Replacements in a minibinder against an ABC transporter domain-containing protein

The binder covers a stretch of helices and loops on this ABC transporter domain-containing protein, where exposed hydrophobic side chains lie among arginines and other polar groups. The structures and outcomes below come from a computed model and are plausible but untested predictions.

Target sequence: MSTGTPLTLRDITVDYRCGGDRVTVLDRVSATFPPGEMAAVVGPSGSGKSTLLGVSGLLRQPTSGTVLLGDDAVSDAPVRERDRIRRTRLGYVFQSGNLFPGLTVTDQVVAMAVIAGGKARRARPRAEELLAEVGLADQRSLRPDQLSGGQRQRVAIARALIHRPSVLLVDEPTAAVDRSRAGQLADLLHRVTVESGCVTVVATHDPEVVAVADRSLDLTNRRR

Starting binder, 64 residues: MKDFAEALYNFFKQDMDEEYLEKILKAKSKKEMKKVLRKFFKENFGDNEEDWEELIDKFFANYR

A model of the two together, with the target as the first chain:
Amino acid sequence: MSTGTPLTLRDITVDYRCGGDRVTVLDRVSATFPPGEMAAVVGPSGSGKSTLLGVSGLLRQPTSGTVLLGDDAVSDAPVRERDRIRRTRLGYVFQSGNLFPGLTVTDQVVAMAVIAGGKARRARPRAEELLAEVGLADQRSLRPDQLSGGQRQRVAIARALIHRPSVLLVDEPTAAVDRSRAGQLADLLHRVTVESGCVTVVATHDPEVVAVADRSLDLTNRRR
Amino acid sequence: MKDFAEALYNFFKQDMDEEYLEKILKAKSKKEMKKVLRKFFKENFGDNEEDWEELIDKFFANYR
């Protein structure tokens, strides 16, 4: 029995135009990602991993096919509704973390709750709880230039979870992290997935991330 | 100024549509960037003005 909302990709095709020619990056990719599970999306460079995340996160429209949250065909929704879904139901952890230099660690996380339509005062206790869960309880007042790469990614994870998204999308989370810490970050992603009950989809080629994922989707066979 | 605009872009790139993001990158002043942020929040969260005005102030507090 599922306690959350699955993410479904139905026949997702993405073509790019390059000098008048069409290049197919994703060719009718279908997958279902269950809530409470972490999936690794793998494949060689250029296989469409970041494109799949972008489509799944409504940052990019597919050429054809449908993205569903539960039974809702969210990729078919009007632009304003897709914008609202991104802010309220989706969390995204970019490869670079994308923290704002002038905000404290706590303010990075609280800001996302406000962007999702919540109240800062009501969000602050949860922000501090999430920061403790990601191992940053003592760094609440620091700014990004005082953090390691791994700590910045942990802030980004807490920020992406504050509004309780249905789906967490994570782009190459260990690429800028010290190799000695990559396994710990992968374990953290799995733990927060299980605890929050969200769908987590991680684009990666890091074997430590793949090893902790509950399933994988290999994009090598999804291209023509 | 360019670094500041790029930091805002990167922070908001999941949350704002491309139209707002391009205006942030093309803004010629922090005042213009604030105006874009206020428009974004007002169109989406009009009843939450105290919270998002405070957030805007925090983005700009250390940049003169």
């Amino acid at each position: 029995m599922s306690t959350g909302t699955p993410l479904t990709l139905r026949d997702i095709t993405v073509d790019y135009r390059c000098g008048g020619d069409r290049v197919t990056v994703l060719d009718r990719v279908s997958a279902t990602f269950p809530p409470g599970e972490m999936a690794a999306v793998v494949g060689p460079s250029g296989s469409g991993k970041s494109t799949l995340l972008g489509v799944s996160g409504l940052l990019r429209q597919p050429t054809s096919g449908t993205v569903l949250l539960g039974d809702d065909a969210v990729s078919d929704a009007p632009v304003r509704e897709r914008d609202r879904i991104r802010r309220t139901r989706l969390g995204y952890v970019f490869q670079s973390g994308n923290l704002f230099p002038g905000l404290t660690v706590t303010d990075q996380v609280v800001a996302m709750a406000v962007i999702a339509g919540g109240k800062a005062r009501r969000a602050r206790p949860r922000a501090e709880e999430l920061l403790a869960e990601v191992g940053l309880a003592d760094q609440r007042s620091l700014r990004p230039d005082q953090l390691s790469g791994g700590q910045r990614q942990r802030v980004a994870i807490a920020r992406a979870l504050i509004h309780r998204p249905s789906v967490l999308l994570v782009d190459e989370p260990t690429a800028a992290v010290d190799r000695s810490r990559a396994g710990q970050l992968a374990d953290l992603l799995h733990r927060v997935t299980v605890e929050s009950g969200c769908v987590t989809v991680v684009a990666t080629h890091d074997p430590e991330v793949v090893a902790v994922a509950d399933r994988s989707l290999d994009l090598t066979n999804r291209r023509r | 100024m360019k670094d500041f605009a790029e930091a805002l872009y990167n922070f908001f790139k999941q949350d704002m549509d491309e139209e707002y993001l391009e205006k942030i990158l093309k803004a010629k002043s922090k005042k213009e960037m604030k105006k874009v942020l206020r428009k974004f929040f007002k169109e989406n969260f009009g009843d939450n003005e105290e919270d998002w005005e405070e957030l805007i102030d925090k983005f700009f507090a250390n940049y003169r």

Each mutant is compared with the baseline, the best design so far. Replacements are always in the binder, and residues numbered above 64 belong to the target.

Mutant 1. F59, in binder helix 4, rests on the target's F100 and L103. What does F59->H do? Result: It is predicted to destabilize the complex severely, and the model finds no reliable binding position. A polar imidazole probably suits these two hydrophobic partners poorly.

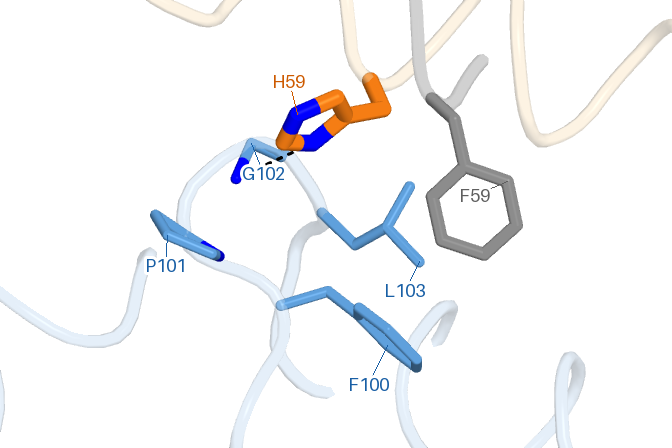
F59->H beside target F100 and L103, with the old side chain gray, the new one orange and target residues blue. The close-ups each come from a single predicted structure, whose polar contacts are dashed; the text goes by what most predictions agree on, which may be fewer bonds.

Mutant 2. F11 in helix 1 touches F100, A111, I115 and R159. D51 in helix 4 lies against V114 and K119 and hydrogen-bonds to the A120 backbone. How does F11->L + D51->F fare? Result: Computed binding drops sharply, and the binder's placement becomes uncertain. Losing either the ring or the hydrogen bond could be responsible.

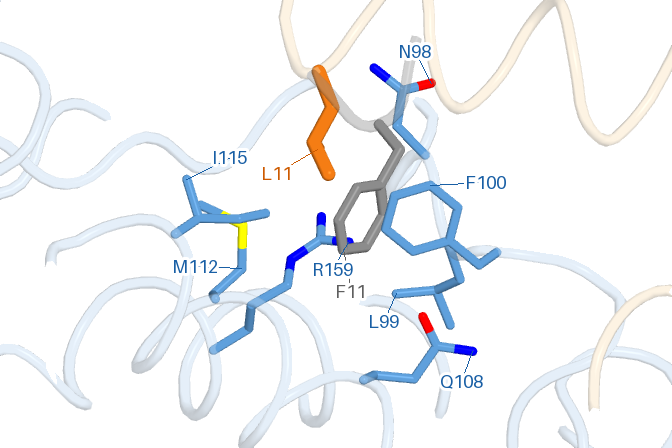
F11->L with target F100, I115 and R159.

Mutant 3. F4 in helix 1 contacts F100, while L55 in helix 4 contacts A111 and V114. What follows from F4->Y + L55->F? Result: The modelled interface is about as good as before. Y4 keeps its partner and F55 adds D107 and V110, but binder Y63 leaves F100. Both positions seem to tolerate a larger side chain.

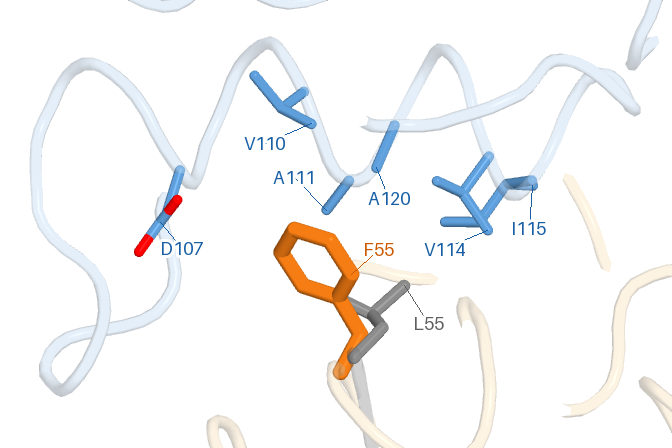
L55->F with target D107, V110, A111 and V114.

Mutant 4. K13 in helix 1 leans on F94, and N44 in helix 3 both contacts and hydrogen-bonds to R87. What is the effect of K13->L + N44->A? Result: Computed binding goes down. L13 still reaches F94, but A44 only grazes R87, and binder F45 loses that arginine too. The looser hold on R87 is a plausible cause, though it is not tested alone.

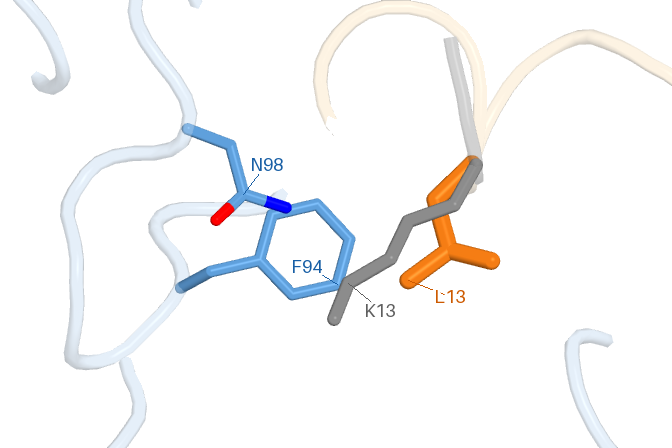
K13->L with target F94 and N98.

Mutant 5. Loop residue D17 sits near the like-charged D83, and L55 covers A111 and V114. What happens with D17->N + L55->S? Result: The modelled interface deteriorates badly. Both new side chains make only faint contact. Any relief of repulsion is probably outweighed by leaving a small polar serine over a hydrophobic patch.

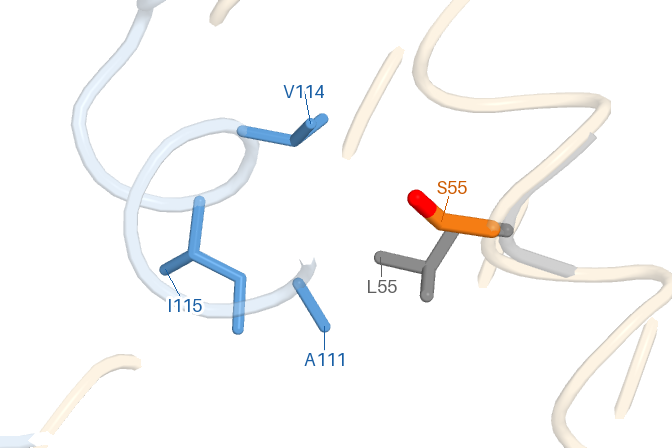
L55->S with target A111, V114 and I115.

Mutant 6. A7 in helix 1 fits against F100 and P101, and F59 against F100 and L103. How does A7->R + F59->A compare? Result: The pair is predicted to destabilize the complex greatly. A59 keeps both partners, but R7 retains only P101, and binder Y63 leaves F100. Bulk and charge at 7, or lost hydrophobic area at 59, may spoil the fit around F100.

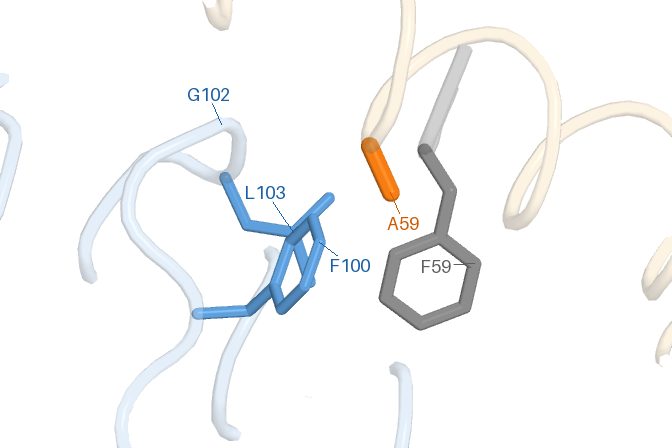
F59->A with target F100, G102 and L103.

Mutant 7. F4 touches F100, and E43 in helix 3 hardly reaches R80. What comes of F4->M + E43->Y? Result: Computed binding is essentially unchanged. M4 stays on F100, Y43 lies against R80 and hydrogen-bonds to it, and binder D15 gains a salt bridge to R159. Extra contacts need not bring a net gain.

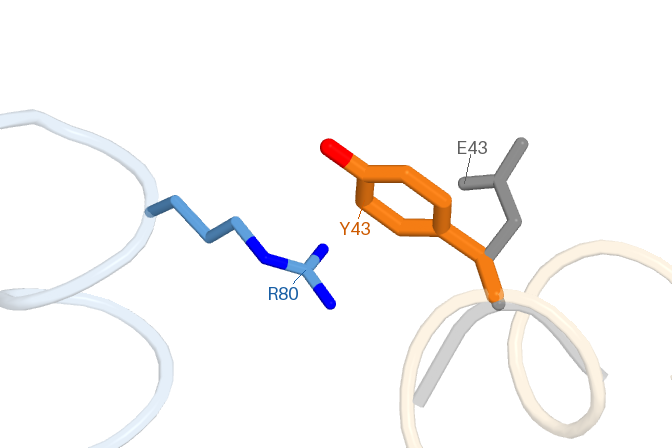
E43->Y with target R80.

Mutant 8. F11 spans F100, A111, I115 and R159, whereas loop residue D47 just brushes K119. What does F11->V + D47->N do? Result: There is a steep fall in computed binding. N47 remains marginal, V11 reaches only F100, and binder N10 and Q14 lose hydrogen bonds to the target. Valine is probably too short to fill the ring's place.

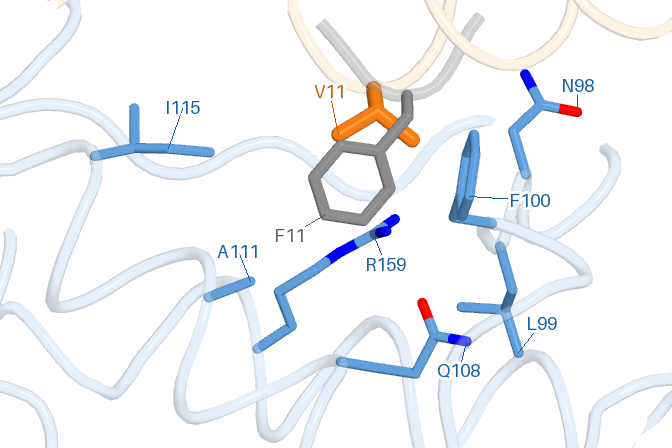
F11->V with target F100, A111, I115 and R159.

Mutant 9. D51 contacts V114 and K119 and bonds to the A120 backbone. What about D51->N? Result: The predicted stability of the complex holds steady. N51 hydrogen-bonds to the backbones of G118 and A120, while binder N48 loses its bonds to G118 and K119. The negative charge appears dispensable when a similar polar group takes over.

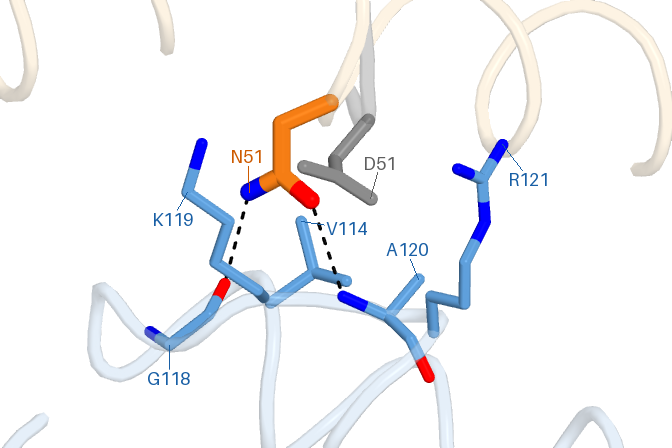
D51->N with target G118, K119 and A120.

Mutant 10. K31 in helix 3 has no lasting target contact, and F59 sits on F100 and L103. How does K31->E + F59->L fare? Result: The modelled interface improves, and this mutant becomes the baseline. L59 keeps both partners, and E31 stays clear of the target. Leucine may fit more easily while remaining hydrophobic, unlike histidine, and substantial, unlike alanine. An indirect contribution from E31 cannot be excluded.

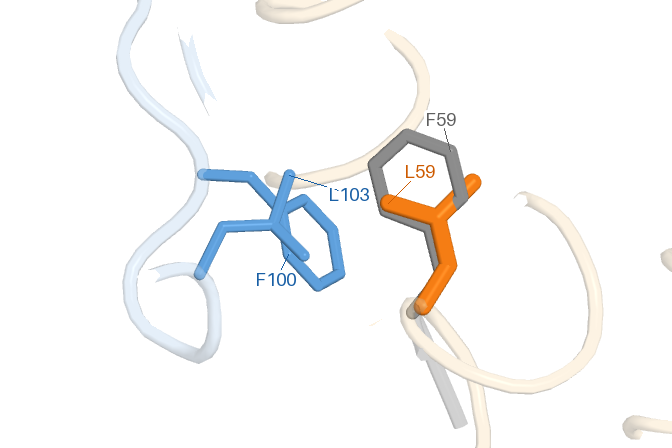
F59->L with target F100 and L103.

Mutant 11. In this baseline, loop residue Q14 touches Y92 and F94, bonds to the Y92 backbone, and bonds to R86 through its own backbone. N62, near the binder's end, contacts G102 and bonds to its backbone. What follows from Q14->S + N62->D? Result: Computed binding goes up, and both replacements are kept. S14 gives up the Y92 hydrogen bond but preserves the other contacts, while D62 trades G102 for a salt bridge with R143. The charge pair is a likely contributor, although the two effects are not separated.

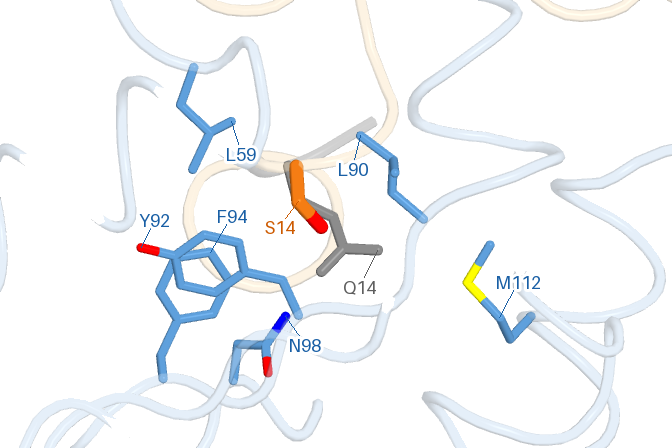
Q14->S with target Y92, F94 and N98.

Mutant 12. D47 now makes no consistent contact with the target. What is the effect of D47->E? Result: The modelled interface neither improves nor deteriorates appreciably, so D47 stays. E47 also lacks a partner, and binder N48 shifts its hydrogen bond from the G118 backbone to that of G117. A longer acid presumably has little to offer here.

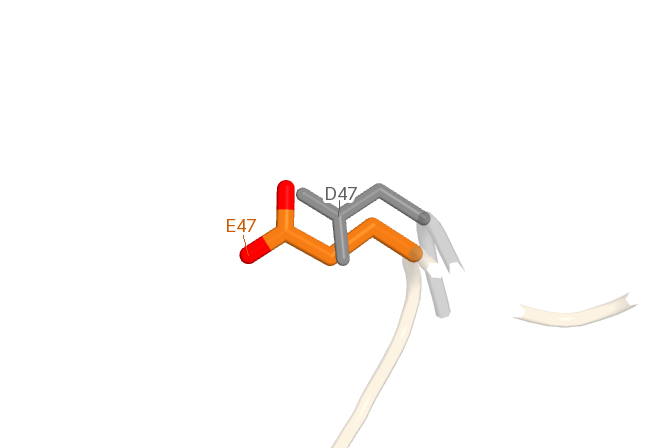
D47->E, with no target residue near enough to draw.

Mutant 13. F45 in helix 3 presses on R87, I115, A116 and G117. What happens with F45->V? Result: It is predicted to stabilize the complex and joins the baseline. V45 touches the target only lightly. Binder N44 now bonds to R87 through its backbone instead of its side chain, and N48 bonds to the G117 backbone and settles against K119. Removing the ring may let these neighbors seat better.

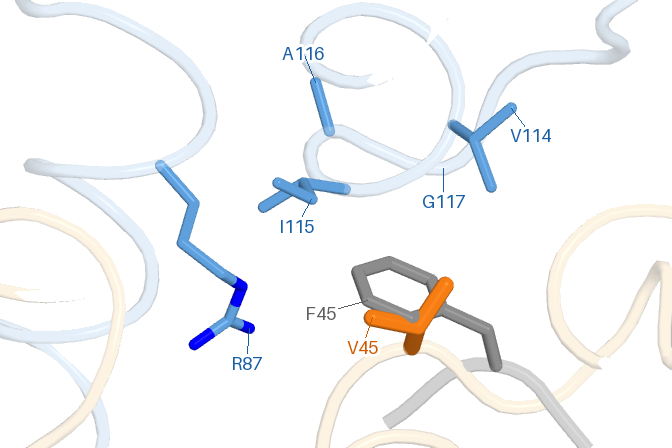
F45->V with target R87, V114, I115 and G117.

Mutant 14. F11 now contacts F100, L103, A111 and R159, and binder L59 shares F100 and L103. How does F11->S + L59->Y compare? Result: Computed binding declines. Y59 keeps both partners, but S11 retains only F100. The loss fits the other mutants lacking F11, though tyrosine's bulk and hydroxyl may also count against it.

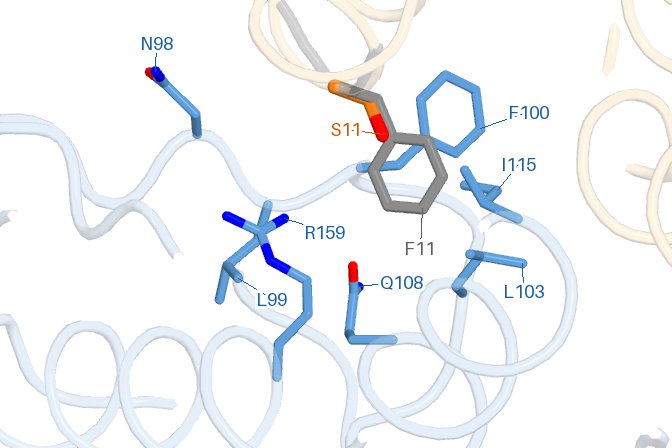
F11->S with target F100, L103 and R159.

Mutant 15. F12 in helix 1 touches I115, and V45 skims R87, V114, I115 and G117. What comes of F12->L + V45->A? Result: The modelled interface deteriorates. L12 still meets I115, but A45 loses even faint contact with R87 and I115, and binder N44 loses its backbone bond to R87. Alanine may be too small where valine suffices, or the F12 ring may matter.

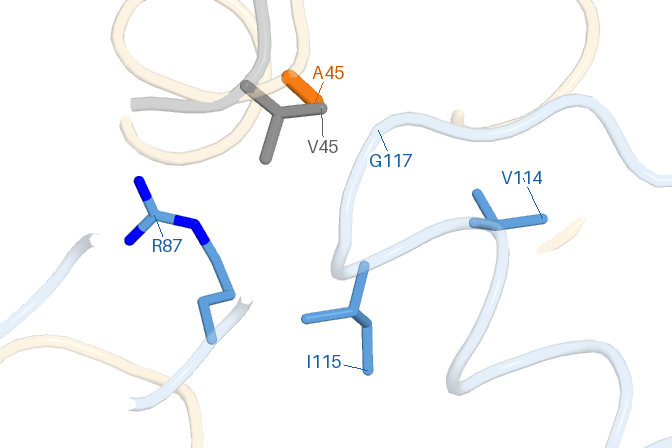
V45->A with target R87, V114, I115 and G117.

Mutant 16. The binder's terminal R64 has no regular target partner. What does R64->Q do? Result: Computed binding stays level, so R64 remains. Q64 finds no partner either, and binder E43 gains a backbone hydrogen bond to R80. This side chain probably lies outside the interface.

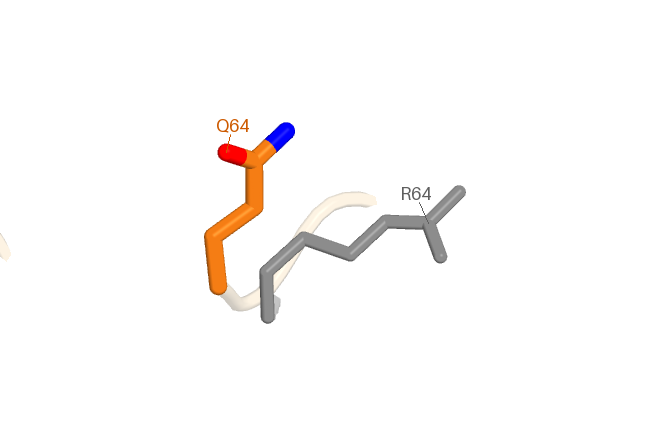
R64->Q, with no target residue near enough to draw.

The best design is mutant 13, which carries Q14->S + K31->E + F45->V + F59->L + N62->D. Its interface is modelled with confidence, and its predicted binding is far better than that of the start.

Final binder: MKDFAEALYNFFKSDMDEEYLEKILKAKSKEEMKKVLRKFFKENVGDNEEDWEELIDKLFADYR

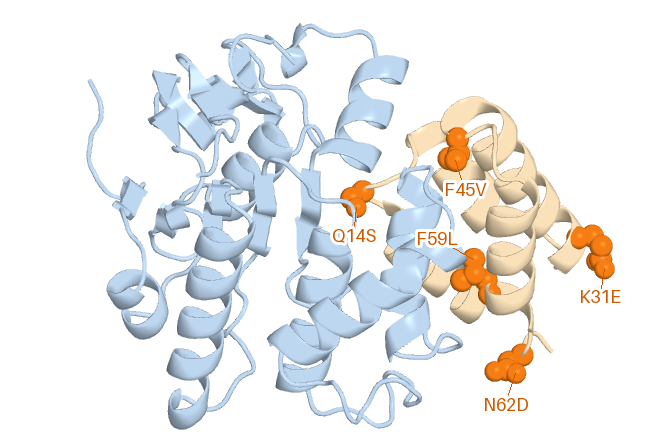
The final complex, with the target pale blue, the binder pale orange and side chains that differ from the start as orange spheres.

The predictions favor hydrophobic cover for the target's F100, L103, A111, V114 and I115. In the binder, that means phenylalanine at 11, leucine at 59 and leucine or phenylalanine at 55, supported by A7, L8, F12 and F41. Position 4 appears to accept several large side chains, and valine is preferred to phenylalanine at 45.

Around this core, the favored design has S14 by R86, Y92 and F94, N44 by R87, and aspartate or asparagine at 51 for the A120 backbone. Salt bridges join K58 to D107 and D62 to R143. The predictions argue against histidine at 59 and, from paired replacements only, against shrinking 11, 12 or 44, serine at 55, alanine at 45 or 59, arginine at 7 and phenylalanine at 51.